# Nanobody mutations against an Amycolatopsis STAS domain

Target, a STAS domain-containing protein from Amycolatopsis: MPSMSVPRPRDSRRRASAAFAVTRTGAASVVTTAGELDATVTDQFAALLADELHRQPRALVCDTSAVEFCAARALTILIDMVADAAAARVPFAVVGRRRAVLRPITALGLEQVLPVHRSVEEALDRLTLSADPSGLDAHGSSRR

Starting nanobody, numbered sequentially: EVQLVESGGGLVQAGGSLRLSCVASGIAISDNLMAWYRQPPGNERDWVATIYGEFIAYADSVKGRFTVSRDNAKNTLYLQMNSLEPEDTATYYCWDYRRNIWGQGTLVTVSS

In silico complex, binder last:
């Protein structure tokens, strides 16, 4: 095979420091991240978020609720995604309650740049309220 | 490799102004999350300001008095400090968040 530039799970020998999962619904693509977002996985993390963004979902959510460590590059990947998603007109939100993600945001004064929501449900509610009401009712929204 | 060099510190009277510079090599200031910290004598380093892309944030203790800016052509980060108070006395450092690299620092002394 075609084992060119894309790592394969079998070849990684890796007990990956983080795990990623994608759940896609009509409402959103949710990228769930668990474990340690360190230098060994940040390229994969960035690529996964970019791939989901390019699918033009109704919303993109990065759920970091199970993240135990967040390297500097992982944080800047999330900040970059705010700008990239805005440029692509895709609502984007981050979810998490762990110090691993929240502490560097607070310590560096980044709360206004990267608002983090407490749950995926809260994030989707906030993104829905920010969107055009006709988006919920793609057909025949009665005016307001 | 990556090097940060601060300059512009010195002795200034309360109410005065100073402008600090941080010249970077090995990284582009415009592409990286950079911060200013200060370490008062005998104390830990305190966060002063963050800049990343077009985003800038300040610690409450310096808002309205300090301004961060950059000159991408010179790859230099600036900290304009106005209305200085004796409590601003510290060694000021610039910092590259991604690589956890600090400059050597520049001492600011504000006399009353």
């Amino acid at each position: 095979m075609p084992s060119m530039s894309v790592p394969r799970p079998r070849d990684s020998r890796r007990r990956a420091s983080a795990a990623f999962a994608v759940t896609r619904t009509g409402a959103a693509s949710v990228v769930t991240t668990a474990g340690e977002l360190d230098a060994t996985v940040t390229d994969q993390f960035a690529a996964l978020l970019a791939d989901e963004l390019h699918r033009q979902p109704r919303a993109l959510v990065c759920d970091t609720s199970a993240v135990e460590f967040c390297a500097a590059r992982a944080l800047t990947i999330l900040i970059d995604m705010v700008a990239d998603a805005a440029a692509a007109r895709v609502p984007f939100a981050v979810v998490g309650r762990r110090r691993a993600v929240l502490r560097p945001i607070t310590a560096l004064g980044l709360e206004q740049v990267l608002p983090v929501h407490r749950s995926v449900e809260e994030a989707l509610d906030r993104l829905t309220l920010s969107a055009d009401p006709s988006g919920l009712d793609a057909h025949g929204s009665s005016r307001r | 490799e990556v090097q940060l060099v601060e300059s512009g510190g010195g002795l200034v009277q309360a109410g005065g102004s100073l402008r600090l510079s941080c010249v970077a090599s090995g990284i582009a200031i415009s592409d990286n999350l950079m911060a200013w910290y200060r370490q008062p004598p005998g104390n830990e380093r305190d966060w002063v300001a963050t800049i990343y892309g077009e985003f800038i944030a300040y610690a409450d203790s310096v808002k309205g008095r300090f301004t961060v800016s950059r000159d991408n052509a010179k790859n230099t980060l600036y900290l304009q400090m106005n209305s200085l108070e004796p409590e601003d006395t510290a060694t000021y450092y610039c910092w590259d968040y991604r690589r956890n690299i600090w400059g050597q620092g520049t001492l600011v002394t504000v006399s009353s």

All structures and binding effects here were computed, and none was tested experimentally.

## The CDR3 loop

Y97F removed the hydroxyl from a nanobody tyrosine that lay against target A72, L75 and L108. For this variant, we'd expect much weaker binding than for the starting design. No reliable pose emerged, and the original contacts didn't explain why the hydroxyl mattered.

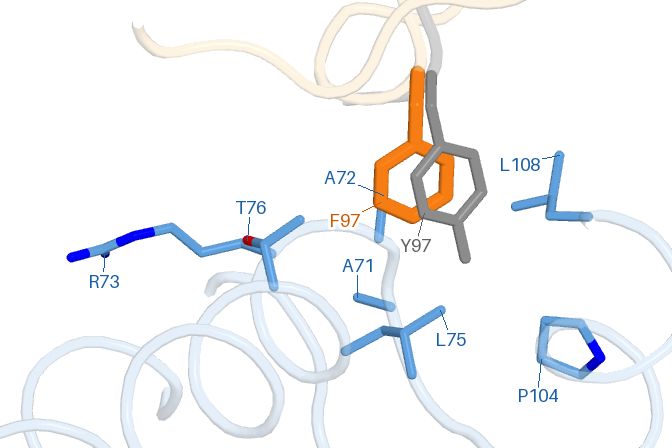
Y97F overlaid on the earlier pose, with the old side chain gray, the new one orange and target residues, including A72, L75 and L108, blue. Only one of the repeated predictions is pictured each time, with dashes for its possible hydrogen bonds; only those that persist from model to model count as bonds in the text.

R98Q replaced an arginine close to target R73. It was predicted to improve binding. Q98 settled against target A72, and relief of repulsion between the positive charges likely helped. This became the template, the design on which further mutations were made.

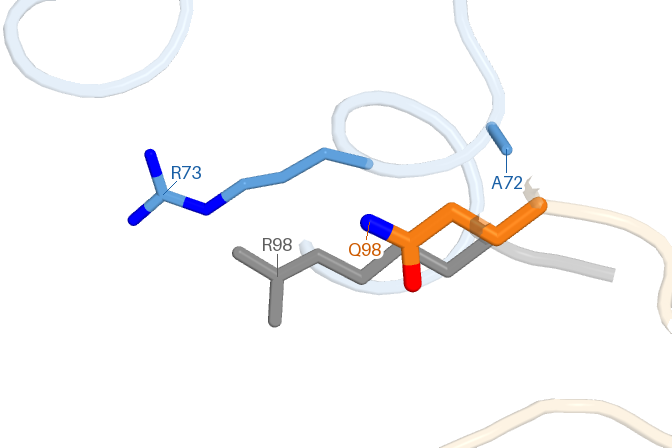
R98Q beside target A72 and R73.

## The aromatic contacts of CDR2 and CDR3

Next came Y52F+A57P. Y52 had contacted target T76, I79 and D80, hydrogen bonding to D80, while A57 grazed G109 and Q112. Predicted binding fell sharply, with no dependable pose. Either the missing hydroxyl or proline's backbone constraint could have been responsible.

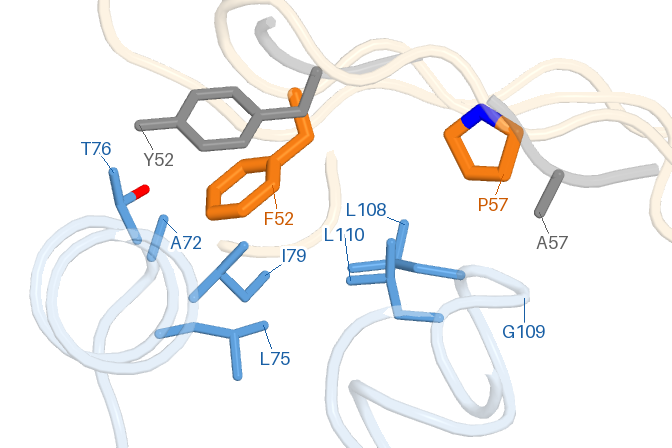
Y52F+A57P near target T76, I79 and G109.

Y97F was tried on the R98Q template, where Y97 touched target P104 as well as A72, L75 and L108. We'd expect this variant to bind more weakly than the template. F97 lost P104 but kept the other three, and nanobody A57 packed against target G109. Tyrosine's extra reach may have mattered.

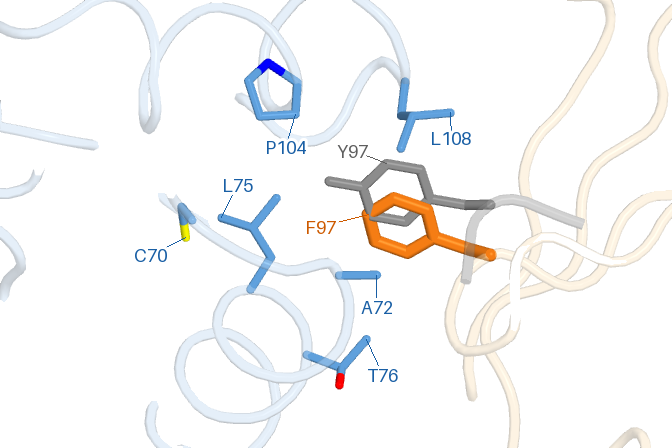
Y97F among target A72, L75, P104 and L108.

Y97K put a flexible, charged chain in place of the same ring. It was predicted to impair binding severely. The model found no convincing pose, plausibly because lysine suited this nonpolar patch poorly.

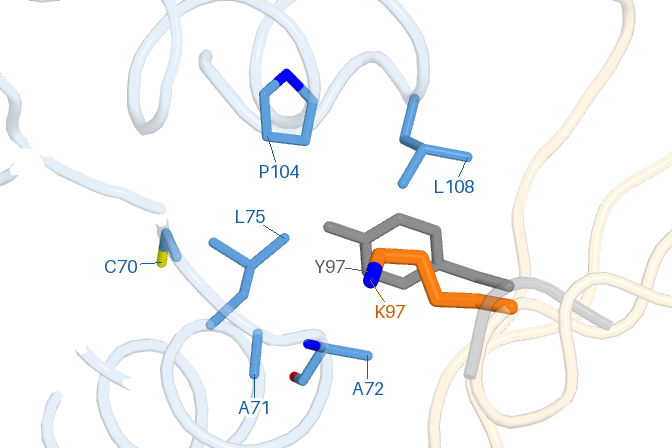
Y97K overlaid on the earlier pose near target L75, P104 and L108.

Y52R exchanged the tyrosine on target T76, I79 and D80 for arginine. Modeled binding was diminished. R52 kept T76 and formed a salt bridge with D80 but lost I79, so the charge pair apparently couldn't replace the ring's packing.

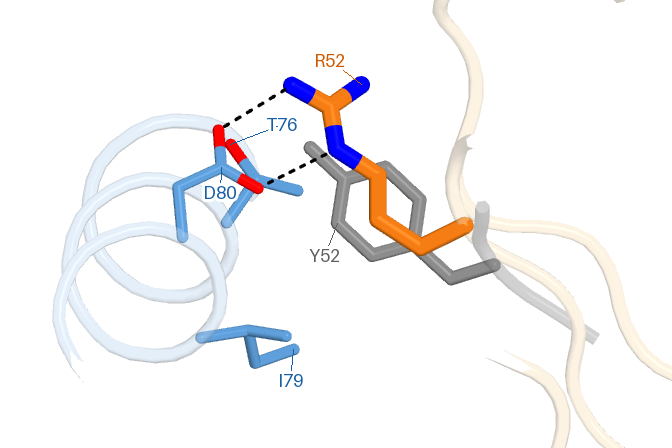
Y52R with target T76, I79 and D80.

Y97E introduced an acid where the ring had met target A72, L75, P104 and L108. We'd expect far weaker binding than the template's. The nanobody adopted a different pose, with E97 making a backbone hydrogen bond to target R99 and a salt bridge to target R103. The nonpolar patch presumably disfavored a carboxylate.

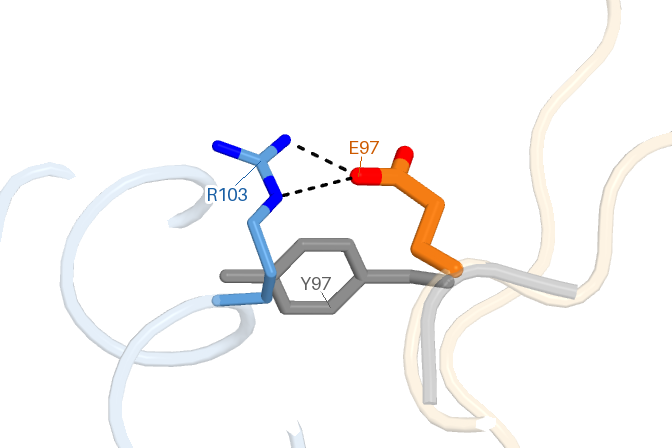
Y97E near target R103, with the old binder overlaid on the new pose.

## CDR1 and the flanking loops

L33Y enlarged a CDR1 residue that touched target T76 and L108. It weakened predicted binding. Y33 contacted A72, L75 and L108 and hydrogen bonded to T76, while nanobody W95 gained target A107. However, nanobody Y52 lost I79 and D80, hydrogen bond included, suggesting that the added bulk had displaced a more valuable neighbor.

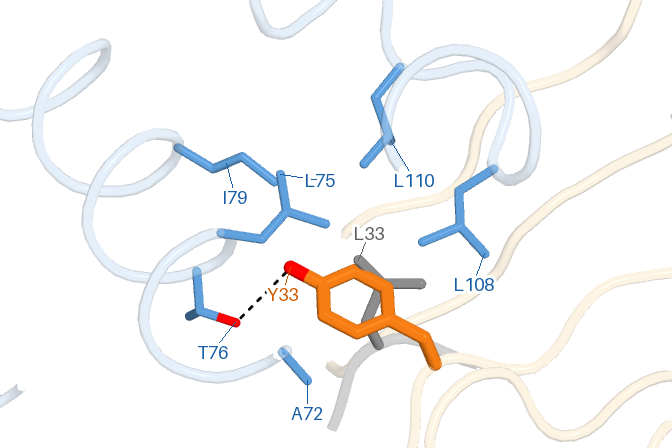
L33Y among target A72, L75, T76 and L108.

F55W enlarged the CDR2 ring resting on target L110 and V113. Predicted binding was essentially unaffected. W55 kept V113 and traded L110 for I79 and V82, apparently an even exchange of hydrophobic contacts.

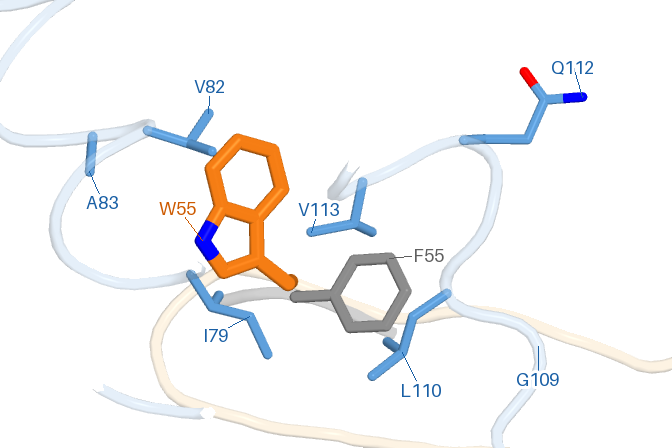
F55W near target I79, V82 and V113.

Y97N put a small amide in place of the ring spanning target A72, L75, P104 and L108. We'd expect binding far below the template's. N97 retained only A72, and nanobody Q98 lost its own contact there. Asparagine was likely too short and polar to cover the patch.

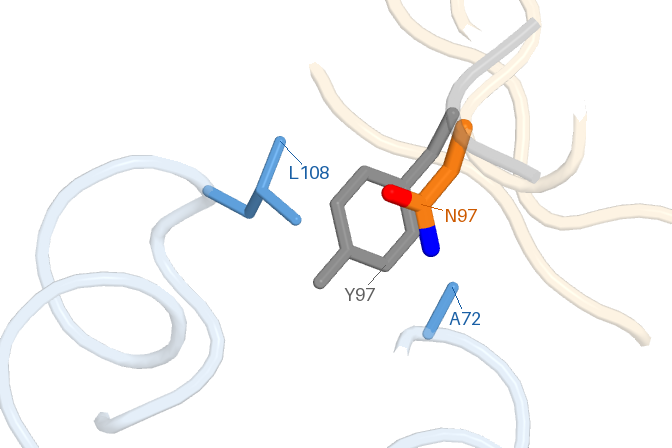
Y97N near target A72 and L108, with the old binder overlaid on the new pose.

L33F+Y97S changed both the leucine on target T76 and L108 and the tyrosine on the adjoining patch. The pair was predicted to damage binding badly, and no trustworthy pose was found. Crowding at 33 and loss of the ring at 97 were both plausible causes.

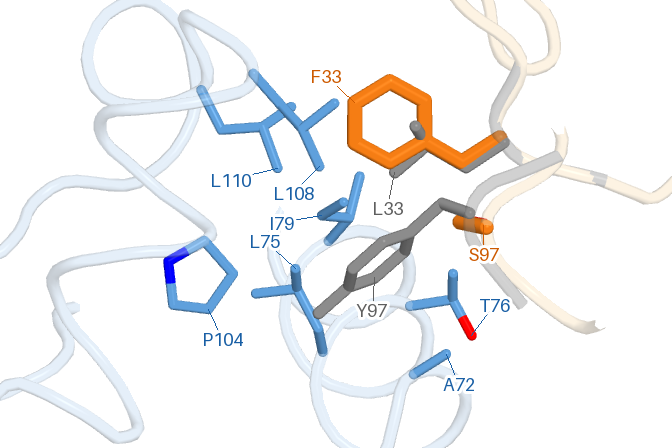
L33F+Y97S overlaid on the earlier pose near target L75, T76 and L108.

F55Y added a hydroxyl to the ring on target L110 and V113. Computed binding stayed about level. Y55 kept only V113, the contact shared by all three aromatics, which suggested a tolerant position.

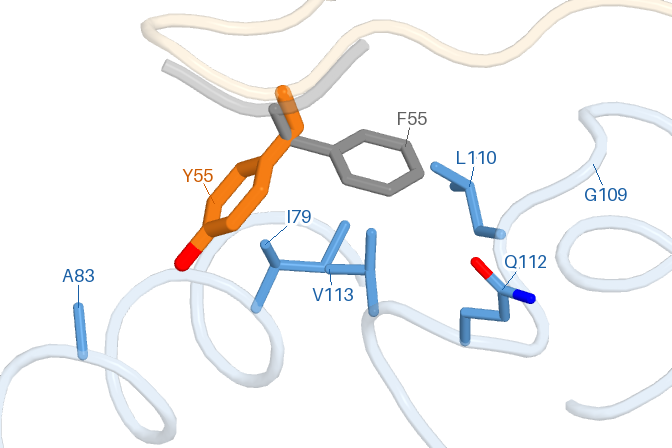
F55Y near target L110 and V113.

L33V+I56L shortened the residue on target T76 and L108 and swapped a CDR2 residue with no consistent target contact. We'd expect stronger binding than the template's. V33 kept only L108, L56 still made no lasting contact, and nanobody W95 gained target A107. Valine may have eased the fit, but neither mutation was tested alone. Both went into the new template.

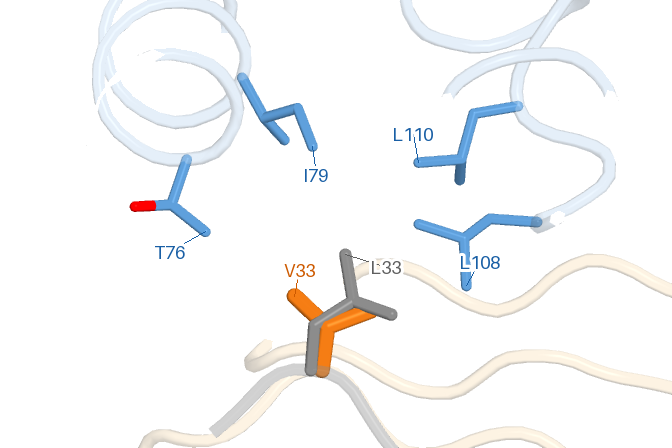
The L33V mutation near target T76 and L108.

## Around target D80 and L108

Y52Q replaced the ring that packed against target T76, I79 and D80 and hydrogen bonded to D80. It cost a great deal of predicted binding, and no credible pose remained. Glutamine could donate a hydrogen bond but likely lacked the necessary packing surface.

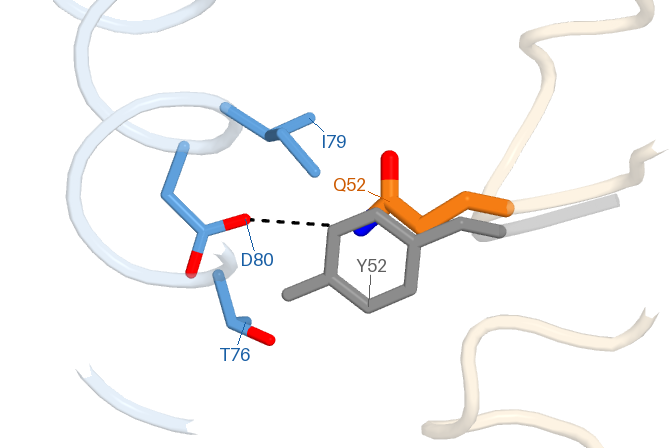
Y52Q with target T76, I79 and D80.

V33Q+Y97A altered two residues touching target L108, with Y97 also covering A72, L75 and P104. Predicted binding dropped steeply, again without a reliable pose. Both mutations reduced the nonpolar surface facing L108, so neither could be singled out.

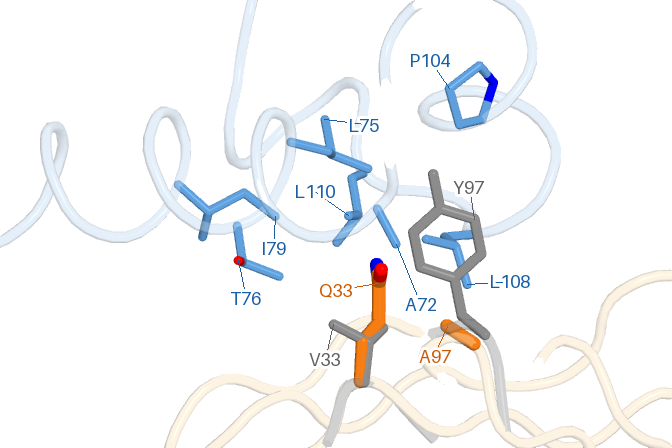
V33Q+Y97A overlaid on the earlier pose near target L75, P104 and L108.

Y52W+Q98I changed the tyrosine on target T76, I79 and D80 and the glutamine on A72. We'd expect much weaker binding than the template's. W52 kept I79 and the D80 hydrogen bond but lost T76. I98 moved from A72 to T76, which nanobody Y97 also touched. These shifts didn't clearly explain so large a loss or which mutation caused it.

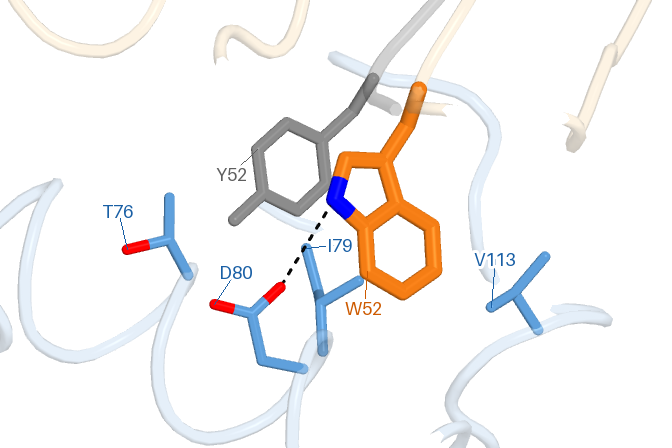
The Y52W mutation near target T76, I79 and D80.

G53K added a side chain where CDR2 had made no stable target contact. It was predicted to strengthen binding, and it was kept. K53 formed a salt bridge with target D80. Nanobody F55 gained target V82 and A83 and nanobody A57 gained Q112, although W95 lost A107. Unlike Y52R, this supplied a positive charge while preserving the tyrosine, which likely explained the difference.

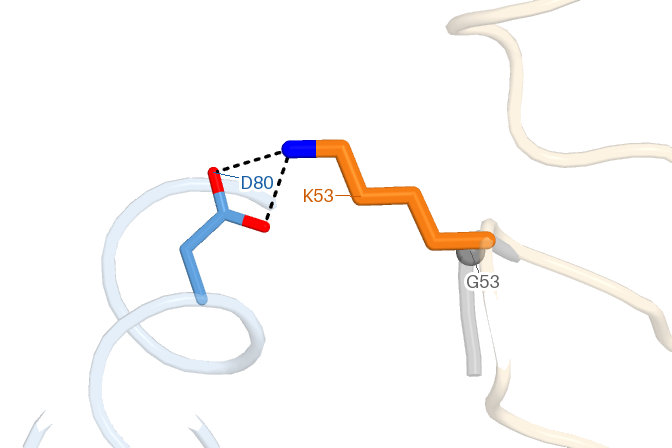
G53K beside target D80, with the old binder overlaid on the new pose.

## What this target wants from a binder

The best design carried L33V+G53K+I56L+R98Q. It had a confidently modeled interface and was predicted to bind far better than the starting nanobody.

Its sequence: EVQLVESGGGLVQAGGSLRLSCVASGIAISDNVMAWYRQPPGNERDWVATIYKEFLAYADSVKGRFTVSRDNAKNTLYLQMNSLEPEDTATYYCWDYQRNIWGQGTLVTVSS

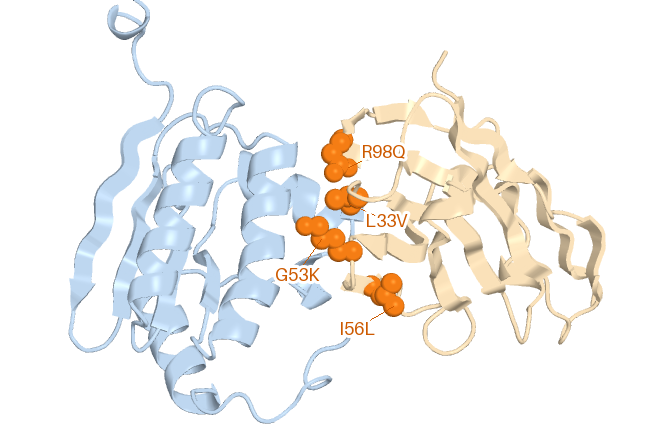
The final complex, with the target pale blue, the nanobody pale orange and side chains differing from the start as orange spheres.

The predictions favored nonpolar packing around target L108, supplied by nanobody V33, W47, T50, W95 and Y97. Nanobody T50 and Y37 also hydrogen bonded to the target backbone at L108 and A107, and the backbone of Y58 bonded to target Q112. Y37, W47, T50, Y58 and W95 were never varied, so their preferences remained unknown.

Tyrosine was favored at both 97 and 52, the first covering target A72, L75, P104 and L108, and the second combining packing on T76 and I79 with a hydrogen bond to D80. Every variant that replaced either was predicted to bind more weakly, even with phenylalanine.

Around those anchors, the predictions favored lysine at 53 to pair with target D80, neutral glutamine at 98 near target R73, and a compact aliphatic residue at 33. Position 55 accepted F, Y or W against target V113. The models argued against a bulky ring at 33, arginine at 98, and giving up either tyrosine for a salt bridge.